User: The target is an Rrf2 family transcriptional regulator from Paraburkholderia.

Target sequence: MRLTGFTKYGLLVLVYATVHRDELLTVNQISAAFGISRNHLTKIVHTLGRAGYLSTSRGRAGGLRLGRPAVLITVGEVVRTMEQDFDKAERFDTEHSTSATTAACGLRSTFWAATRAYFDVLDRCTLADLASDHGELTHLLIGRSVDHPPMRQSSS

Starting nanobody, numbered sequentially along the chain: QVQLQESGGGLVQAGGSLRLSCAASGTTSSSITAGWYRQAPGKQREWVAGILREGIIEYADFVKGRFTISRDNAKNTVFLQMNSLKPEDTAVYYCNRQFSDNPFSPSPWGKGTQVTVSS

The predicted pose of the binder on its target:
Amino acid sequence: MRLTGFTKYGLLVLVYATVHRDELLTVNQISAAFGISRNHLTKIVHTLGRAGYLSTSRGRAGGLRLGRPAVLITVGEVVRTMEQDFDKAERFDTEHSTSATTAACGLRSTFWAATRAYFDVLDRCTLADLASDHGELTHLLIGRSVDHPPMRQSSS
Amino acid sequence: QVQLQESGGGLVQAGGSLRLSCAASGTTSSSITAGWYRQAPGKQREWVAGILREGIIEYADFVKGRFTISRDNAKNTVFLQMNSLKPEDTAVYYCNRQFSDNPFSPSPWGKGTQVTVSS
Repeated sequence: MRLTGFTKYGLLVLVYATVHRDELLTVNQISAAFGISRNHLTKIVHTLGRAGYLSTSRGRAGGLRLGRPAVLITVGEVVRTMEQDFDKAERFDTEHSTSATTAACGLRSTFWAATRAYFDVLDRCTLADLASDHGELTHLLIGRSVDHPPMRQSSS
Repeated sequence: QVQLQESGGGLVQAGGSLRLSCAASGTTSSSITAGWYRQAPGKQREWVAGILREGIIEYADFVKGRFTISRDNAKNTVFLQMNSLKPEDTAVYYCNRQFSDNPFSPSPWGKGTQVTVSS
């Protein structure tokens, strides 16, 4: 199973907003944190805003926050929302002329079960789980996303 | 595919109560998450309340103490009990629920039910 870059950065934006839940975030901050263009990030933020995962405000003083509590956002829900053509990319489904065979039915059934197991894992993982269990990782993500004055790295 | 049907909206006097229901068809599984949202005329849709399969419940600050979300897994139905209603609660109320039985399908939305609170 391979996620698009659009979905991967969408998840990272949501994790970043979860970690920074007490702040009003800007597109510039997030663009700098992940090294992605502002144009691409704007499209990601727009999609997440329409889906209700982000609350956005407009203008130069505008910003971003989570649009609902992180504990109620599963990774699986976000993936399903952002990968809207995911079902059209069914593995071993030949779109044009494949007649059903025992081998083709067996492979399709096996990969459907694998996909279900994939989402079973993601559906049990919330954004709150990612933030609350990874305090040290959260620190590293924030520290890696900006240029800092010279500082010693041996302590982190 | 999974379809959601909201019901229980209507006109009620301020201080009154309504109970909204969100029934699912096209699935036998329970939802992983369920949420209620509302949209007043000229405003963005806003989250009201949510429930996770594990029983975690959250409310928006503007409804805490007045609204209660619950579910009946046997009927595959999610409820929103709305007490002490105010004219500000007037909106179309929507349900959104995440299901696991089709791993490819996004969480469906219902068509909404109108709640009108008169002063």

Reply: Every structure and outcome discussed here is a prediction, with no binding measurements behind it.

User: In the binder's CDR3, Ser100 only grazes target Arg80, Arg116 and Asp123. What does Ser100Asn do?

Reply: Predicted binding is about the same. Asn100 hydrogen-bonds to target Arg80 and Asp120, but these bonds may only replace ones made with water. The starting design remains the template, on which further mutations are made.

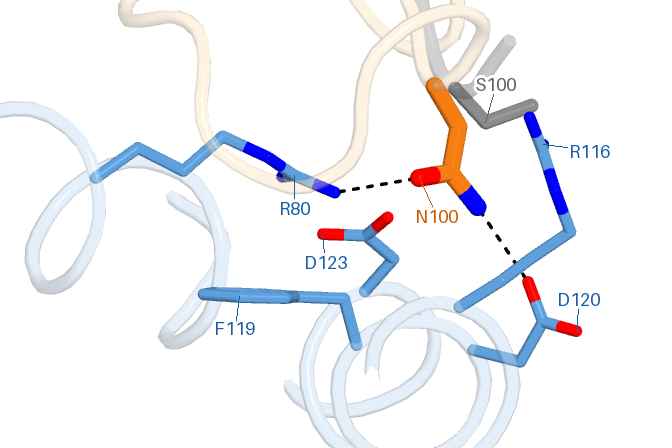
Ser100Asn, with the old side chain in gray, the new one in orange, and target residues including Arg80 and Asp120 in blue. Here and below, any dashes link polar atoms that lie close in one sampled model; the text counts only contacts that most of the models share.

User: Leu52 in CDR2 lightly touches target Val71 and Leu72. How does Leu52Arg fare?

Reply: Predicted binding is stronger. Arg52 hydrogen-bonds to the backbone of target Val71, and its long reach probably supplies a polar anchor that leucine cannot. This variant becomes the template.

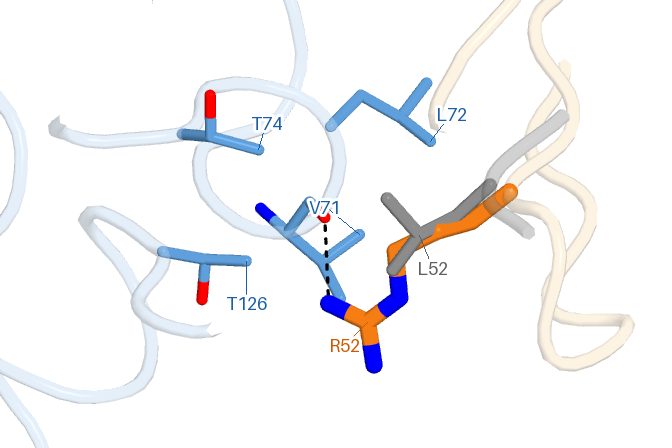
Leu52Arg beside target Val71, Leu72, Thr74 and Thr126.

User: What about Thr33Gly + Phe99Tyr + Phe104Leu? Thr33 in CDR1 brushes target Leu72, Thr74 and Glu77. In CDR3, Phe99 grazes target Arg80, while Phe104 rests against target Phe86, Asp87, Trp112 and Thr115.

Reply: Together they weaken predicted binding, so the template stays. Gly33 has no lasting contact, Tyr99 still grazes Arg80, and Leu104 lies against target Phe86, Glu90, Trp112 and Thr115. Hydrogen bonds from the binder's Ser100 backbone to target Arg116 and from binder Ser107 to target Glu77 disappear. Leucine may fill the aromatic patch less well, though no single mutation can be blamed.

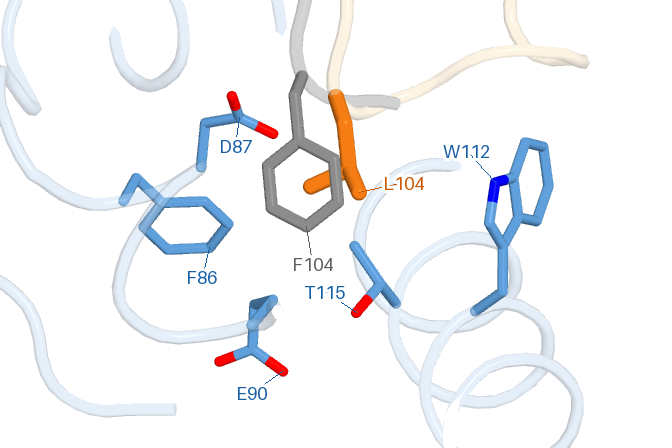
Phe104Leu among target Phe86, Asp87, Glu90, Trp112 and Thr115.

User: Binder Ile32 in CDR1 sits against target Asp123, Arg52 bonds to the target's Val71 backbone, and Ile56 in CDR2 leans on that valine. What happens with Ile32Phe + Arg52Lys + Ile56Leu?

Reply: Predicted binding is far weaker, and the template is unchanged. The binder cannot be placed reliably on the target, so there are no contacts to explain the loss or separate the mutations.

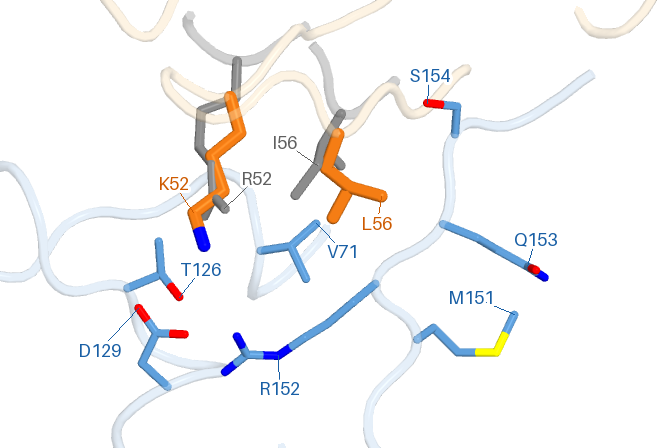
Arg52Lys + Ile56Leu, with target residues including Val71, Thr126 and Asp129.

User: What does Thr33Arg do alone, given the binder threonine's faint contact with target Leu72, Thr74 and Glu77?

Reply: It makes predicted binding weaker and is not kept. Arg33 forms a salt bridge with target Glu77 and lies along target Leu72 and Arg68. Binder Gln44 gains a bond to the target's Thr56 backbone, but binder Ser107 loses its bond to Glu77. Repulsion from Arg68 may outweigh the salt bridge in this setting.

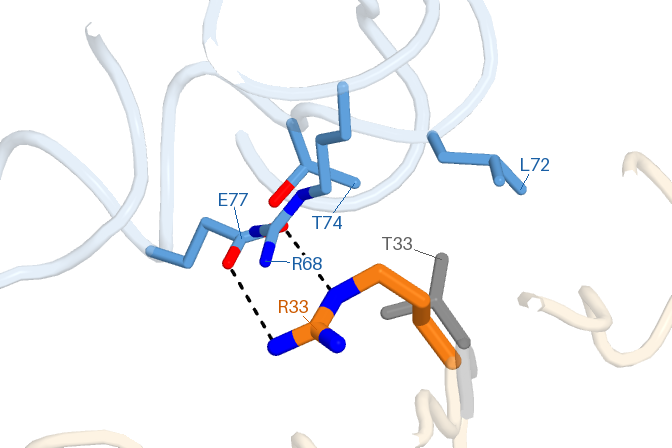
Thr33Arg near target Arg68, Leu72, Thr74 and Glu77.

User: Ser107 in CDR3 hydrogen-bonds to target Glu77. What comes of Ser107Ala?

Reply: Stronger predicted binding, which makes this the new template. Ala107 has no steady contact here, while binder Gln98 leaves target Thr74 and settles against target Arg80. The contacts do not clearly explain the gain. Perhaps the serine's bond did not repay the cost of stripping water from its hydroxyl.

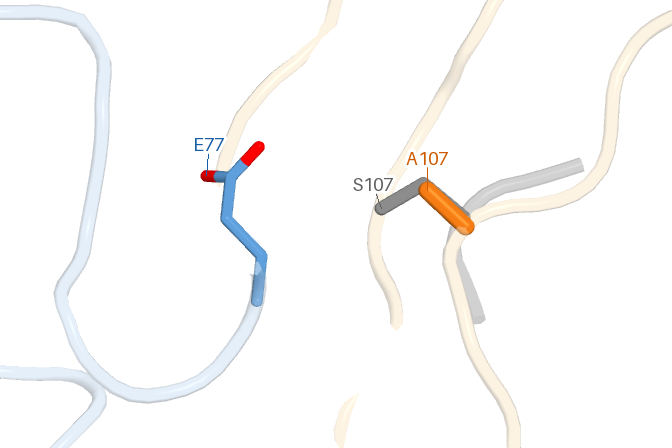
Ser107Ala next to target Glu77.

User: In this template, binder Thr33 hydrogen-bonds to target Glu77. How does Thr33Arg fare here?

Reply: Predicted binding hardly changes, so Thr33 stays. Arg33 again pairs with Glu77 and lies against target Leu72 and the like-charged Arg68, while binder Phe104 loses touch with target Glu90. Attraction and repulsion may roughly cancel here. The same mutation can fare differently as the surrounding binder changes.

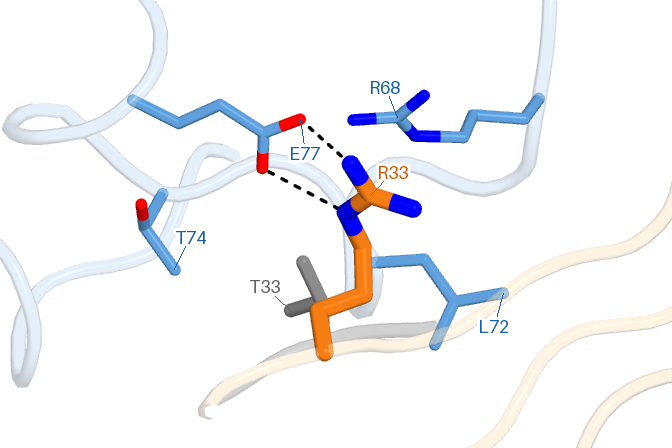
Thr33Arg with target Arg68, Leu72, Thr74 and Glu77 around it.

User: Binder Arg52 bonds to the backbone of target Val71 and now also rests on target Thr126. What about Arg52Tyr?

Reply: Predicted binding becomes far weaker, and the template keeps arginine. Tyr52 lies against target Thr74 and Thr126 without the backbone bond. Elsewhere, binder Arg45 loses its bond to the target's Arg50 backbone, and binder Asn102 leaves target Trp112. The bulky, rigid ring may shift how the whole binder sits.

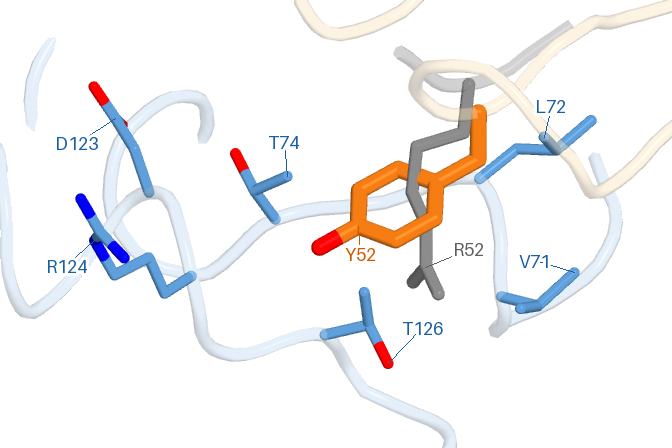
Arg52Tyr amid target residues including Val71, Thr74 and Thr126.

User: Consider Arg52Lys + Glu58Pro + Ser100Asp. Binder Arg52 contacts target Val71 and Thr126, Glu58 in CDR2 lies across target Pro69, Val71 and Leu72, and binder Ser100 skims target Arg80 and Asp123.

Reply: This variant has far weaker predicted binding and is dropped. No dependable arrangement of the complex emerges. Proline could distort the binder's strand at position 58, but its effect cannot be separated from the others.

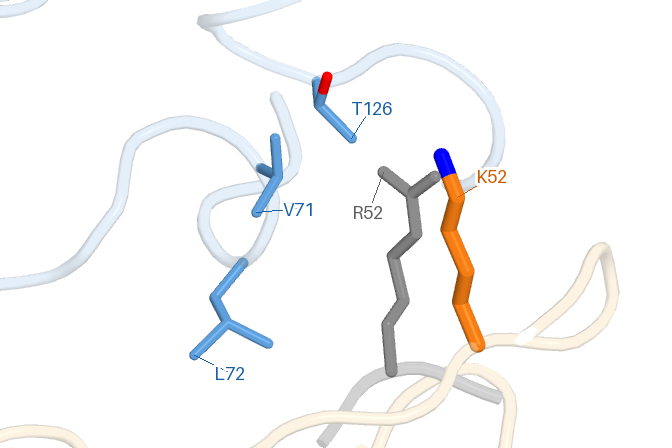
Arg52Lys beside target Val71, Leu72 and Thr126.

User: And Arg52Glu, which reverses the charge of the binder residue touching target Val71 and Thr126?

Reply: Predicted binding is weaker, so the template stands. Glu52 rests on target Leu72, and binder Glu58 loses contact with Val71. Glutamate cannot donate arginine's hydrogen bond to the backbone, and it may also repel Glu58.

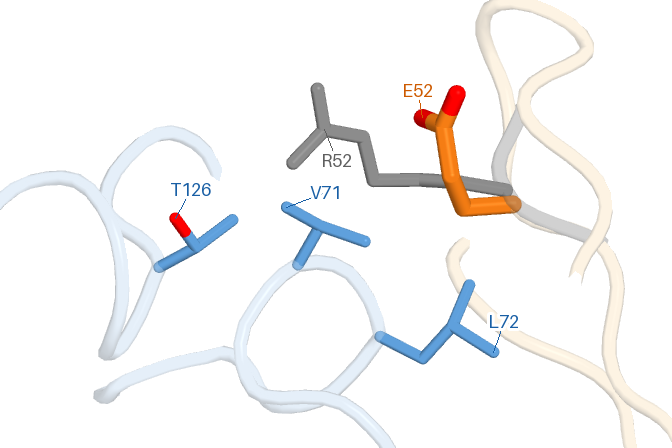
Arg52Glu facing target Val71, Leu72 and Thr126.

User: Binder Glu58 covers target Pro69, Val71 and Leu72. What if Glu58Gln removes its charge?

Reply: Predicted binding is essentially unchanged, and Glu58 is retained. Gln58 covers the same residues, while binder Arg45 gains a bond to the target's Gly49 backbone. On this nonpolar patch, the side chain's shape probably matters more than its charge.

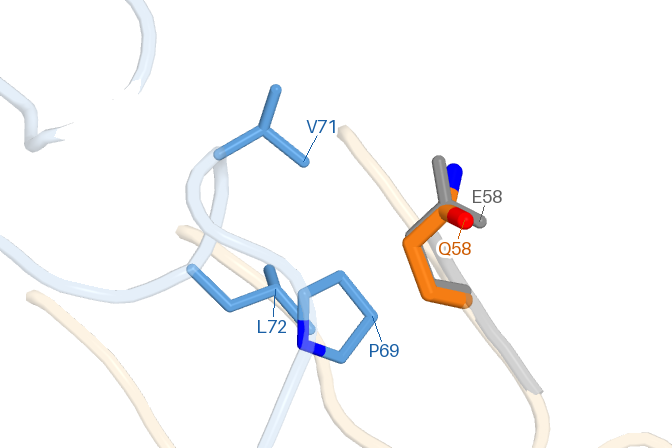
Glu58Gln against target Pro69, Val71 and Leu72.

User: Binder Phe104 nestles among target Phe86, Asp87, Glu90, Trp112 and Thr115. What does Phe104Tyr do?

Reply: It leaves predicted binding about level, and the template as it is. Tyr104 keeps those contacts except Glu90 and adds a hydrogen bond to Thr115, while binder Pro106 meets target Thr81. The shared aromatic ring likely does most of the work.

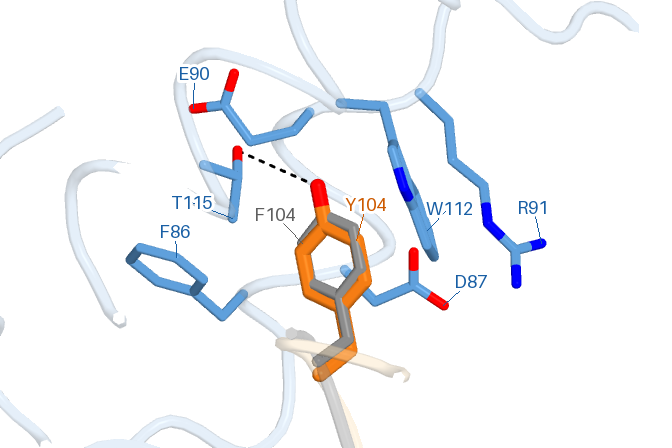
Phe104Tyr among target residues including Phe86, Trp112 and Thr115.

User: How about Thr33Arg + Arg52Leu + Gly55Ser? Binder Thr33 bonds to target Glu77, binder Arg52 contacts target Val71 and Thr126, and Gly55 in CDR2 has no steady partner.

Reply: Predicted binding is stronger, and all three mutations enter the template. Arg33 forms its salt bridge with Glu77, still beside target Arg68 and Leu72. Leu52 only brushes the target, and Ser55 makes no lasting contact. Binder Arg45 and Arg53 gain bonds to the target backbone at Gly49 and Asp123 respectively, and binder Tyr37 meets target Gly52, while binder Gln98 and Pro106 leave target Arg80. Removing Arg52 may ease positive charge crowding around Arg33, but no mutation can take the credit alone.

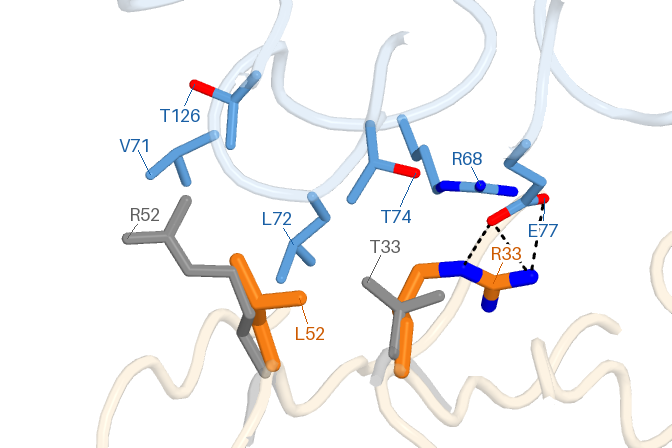
Thr33Arg + Arg52Leu near target residues including Arg68, Val71, Leu72 and Glu77.

User: Binder Ala107 now sits against target Glu77. What follows from Ala107Met?

Reply: Weaker predicted binding, so alanine stays. Met107 also touches Glu77, but binder Tyr37 loses its hold on target Gly52, and binder Arg45 loses its bond to the target's Gly49 backbone. The longer side chain may nudge the nanobody's framework away.

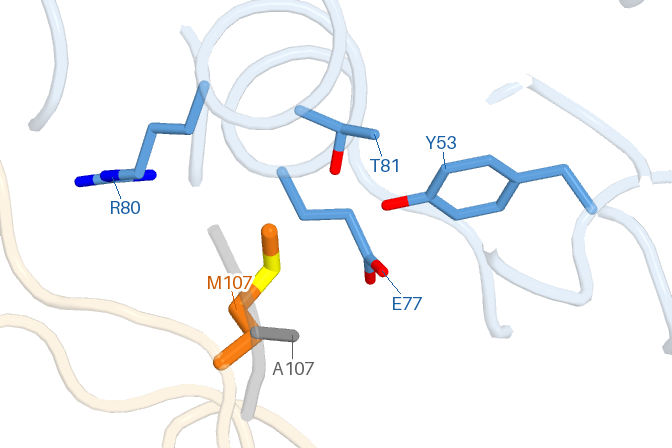
Ala107Met with target Tyr53, Glu77, Arg80 and Thr81.

User: In CDR3, Phe99 and Ser105 skim target Arg80. Binder Pro103 bonds to that arginine through its backbone and rests on target Trp112, Thr115 and Phe119. What about Phe99Tyr + Pro103Glu + Ser105Ala?

Reply: There is little change in predicted binding, and none is carried forward. Tyr99 and Ala105 still skim Arg80, while Glu103 trades the proline's contacts for one with target Arg116. Opposite charges might offset the lost packing, although no salt bridge appears.

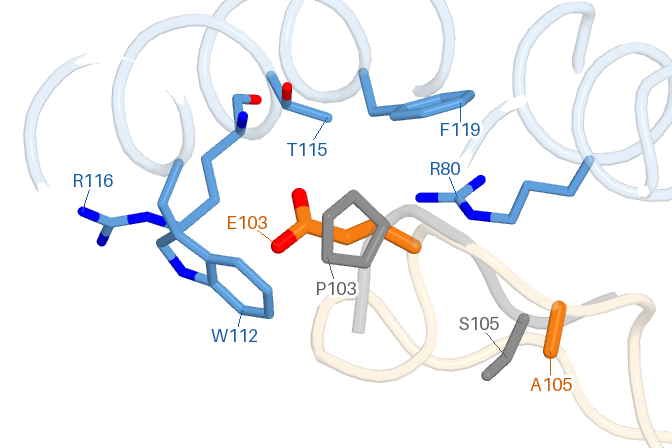
Pro103Glu + Ser105Ala near target Arg80, Trp112, Thr115, Arg116 and Phe119.

User: Ile51 in CDR2 just reaches target Leu72. What does Ile51Val do?

Reply: Predicted binding stays much the same, and the template keeps Ile51. Val51 touches Leu72 just as lightly, suggesting that the missing methyl group contributes little.

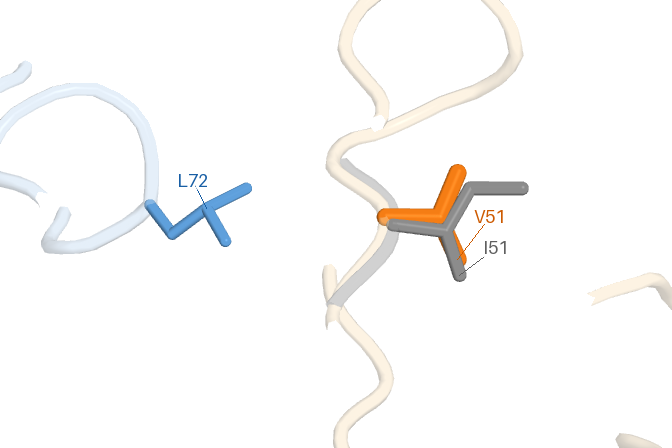
Ile51Val beside target Leu72.

User: Which design is best overall, and what does this target want from a binder?

Reply: The best carries Thr33Arg + Gly55Ser + Ser107Ala, with position 52 back at its original leucine. Its predicted binding is far stronger than the starting design's, and its interface is modelled with confidence.

Final sequence: QVQLQESGGGLVQAGGSLRLSCAASGTTSSSIRAGWYRQAPGKQREWVAGILRESIIEYADFVKGRFTISRDNAKNTVFLQMNSLKPEDTAVYYCNRQFSDNPFSPAPWGKGTQVTVSS

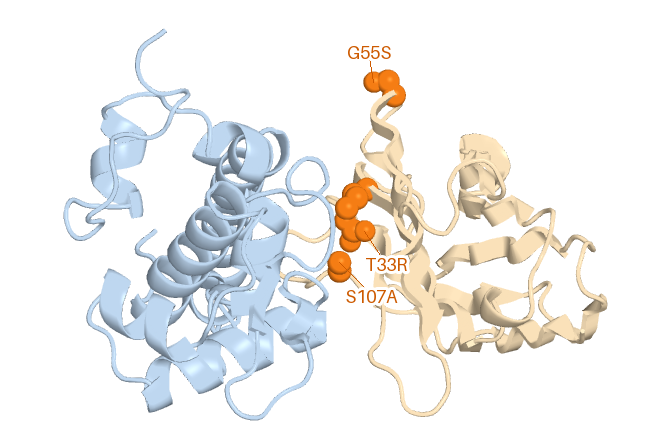
The whole final complex, with the target in pale blue, the binder in pale orange, and side chains that differ from the start as orange spheres.

The predictions favor a CDR3 that lies along the target's helices. Phenylalanine or tyrosine suits binder position 104, against target Phe86, Trp112 and Thr115. Binder Pro103 packs alongside but appears replaceable, while binder Gln98 bonds to target Thr74 and Asp123. At binder position 107, small, nonpolar alanine is preferred over serine or methionine.

The target's loop from Arg68 to Leu72 is covered by binder Trp47, Ile56 and Glu58, where glutamine serves about as well as glutamate. Binder Tyr37, Gln44, Arg45 and Arg53 supply hydrogen bonds to the target backbone, and binder Ile32 rests on target Asp123, though none of these is varied alone.

Binder positions 33 and 52 seem best chosen together. Arg52 is favored alongside Thr33, whereas Arg33, paired with target Glu77, features in a gain only with Leu52 and Ser55. The predictions argue against tyrosine or glutamate at 52, bulk at 107, and replacing Arg52 together with the CDR2 residues covering target Val71. They give no clear reward for extra hydrogen bonds at binder positions 100 or 104.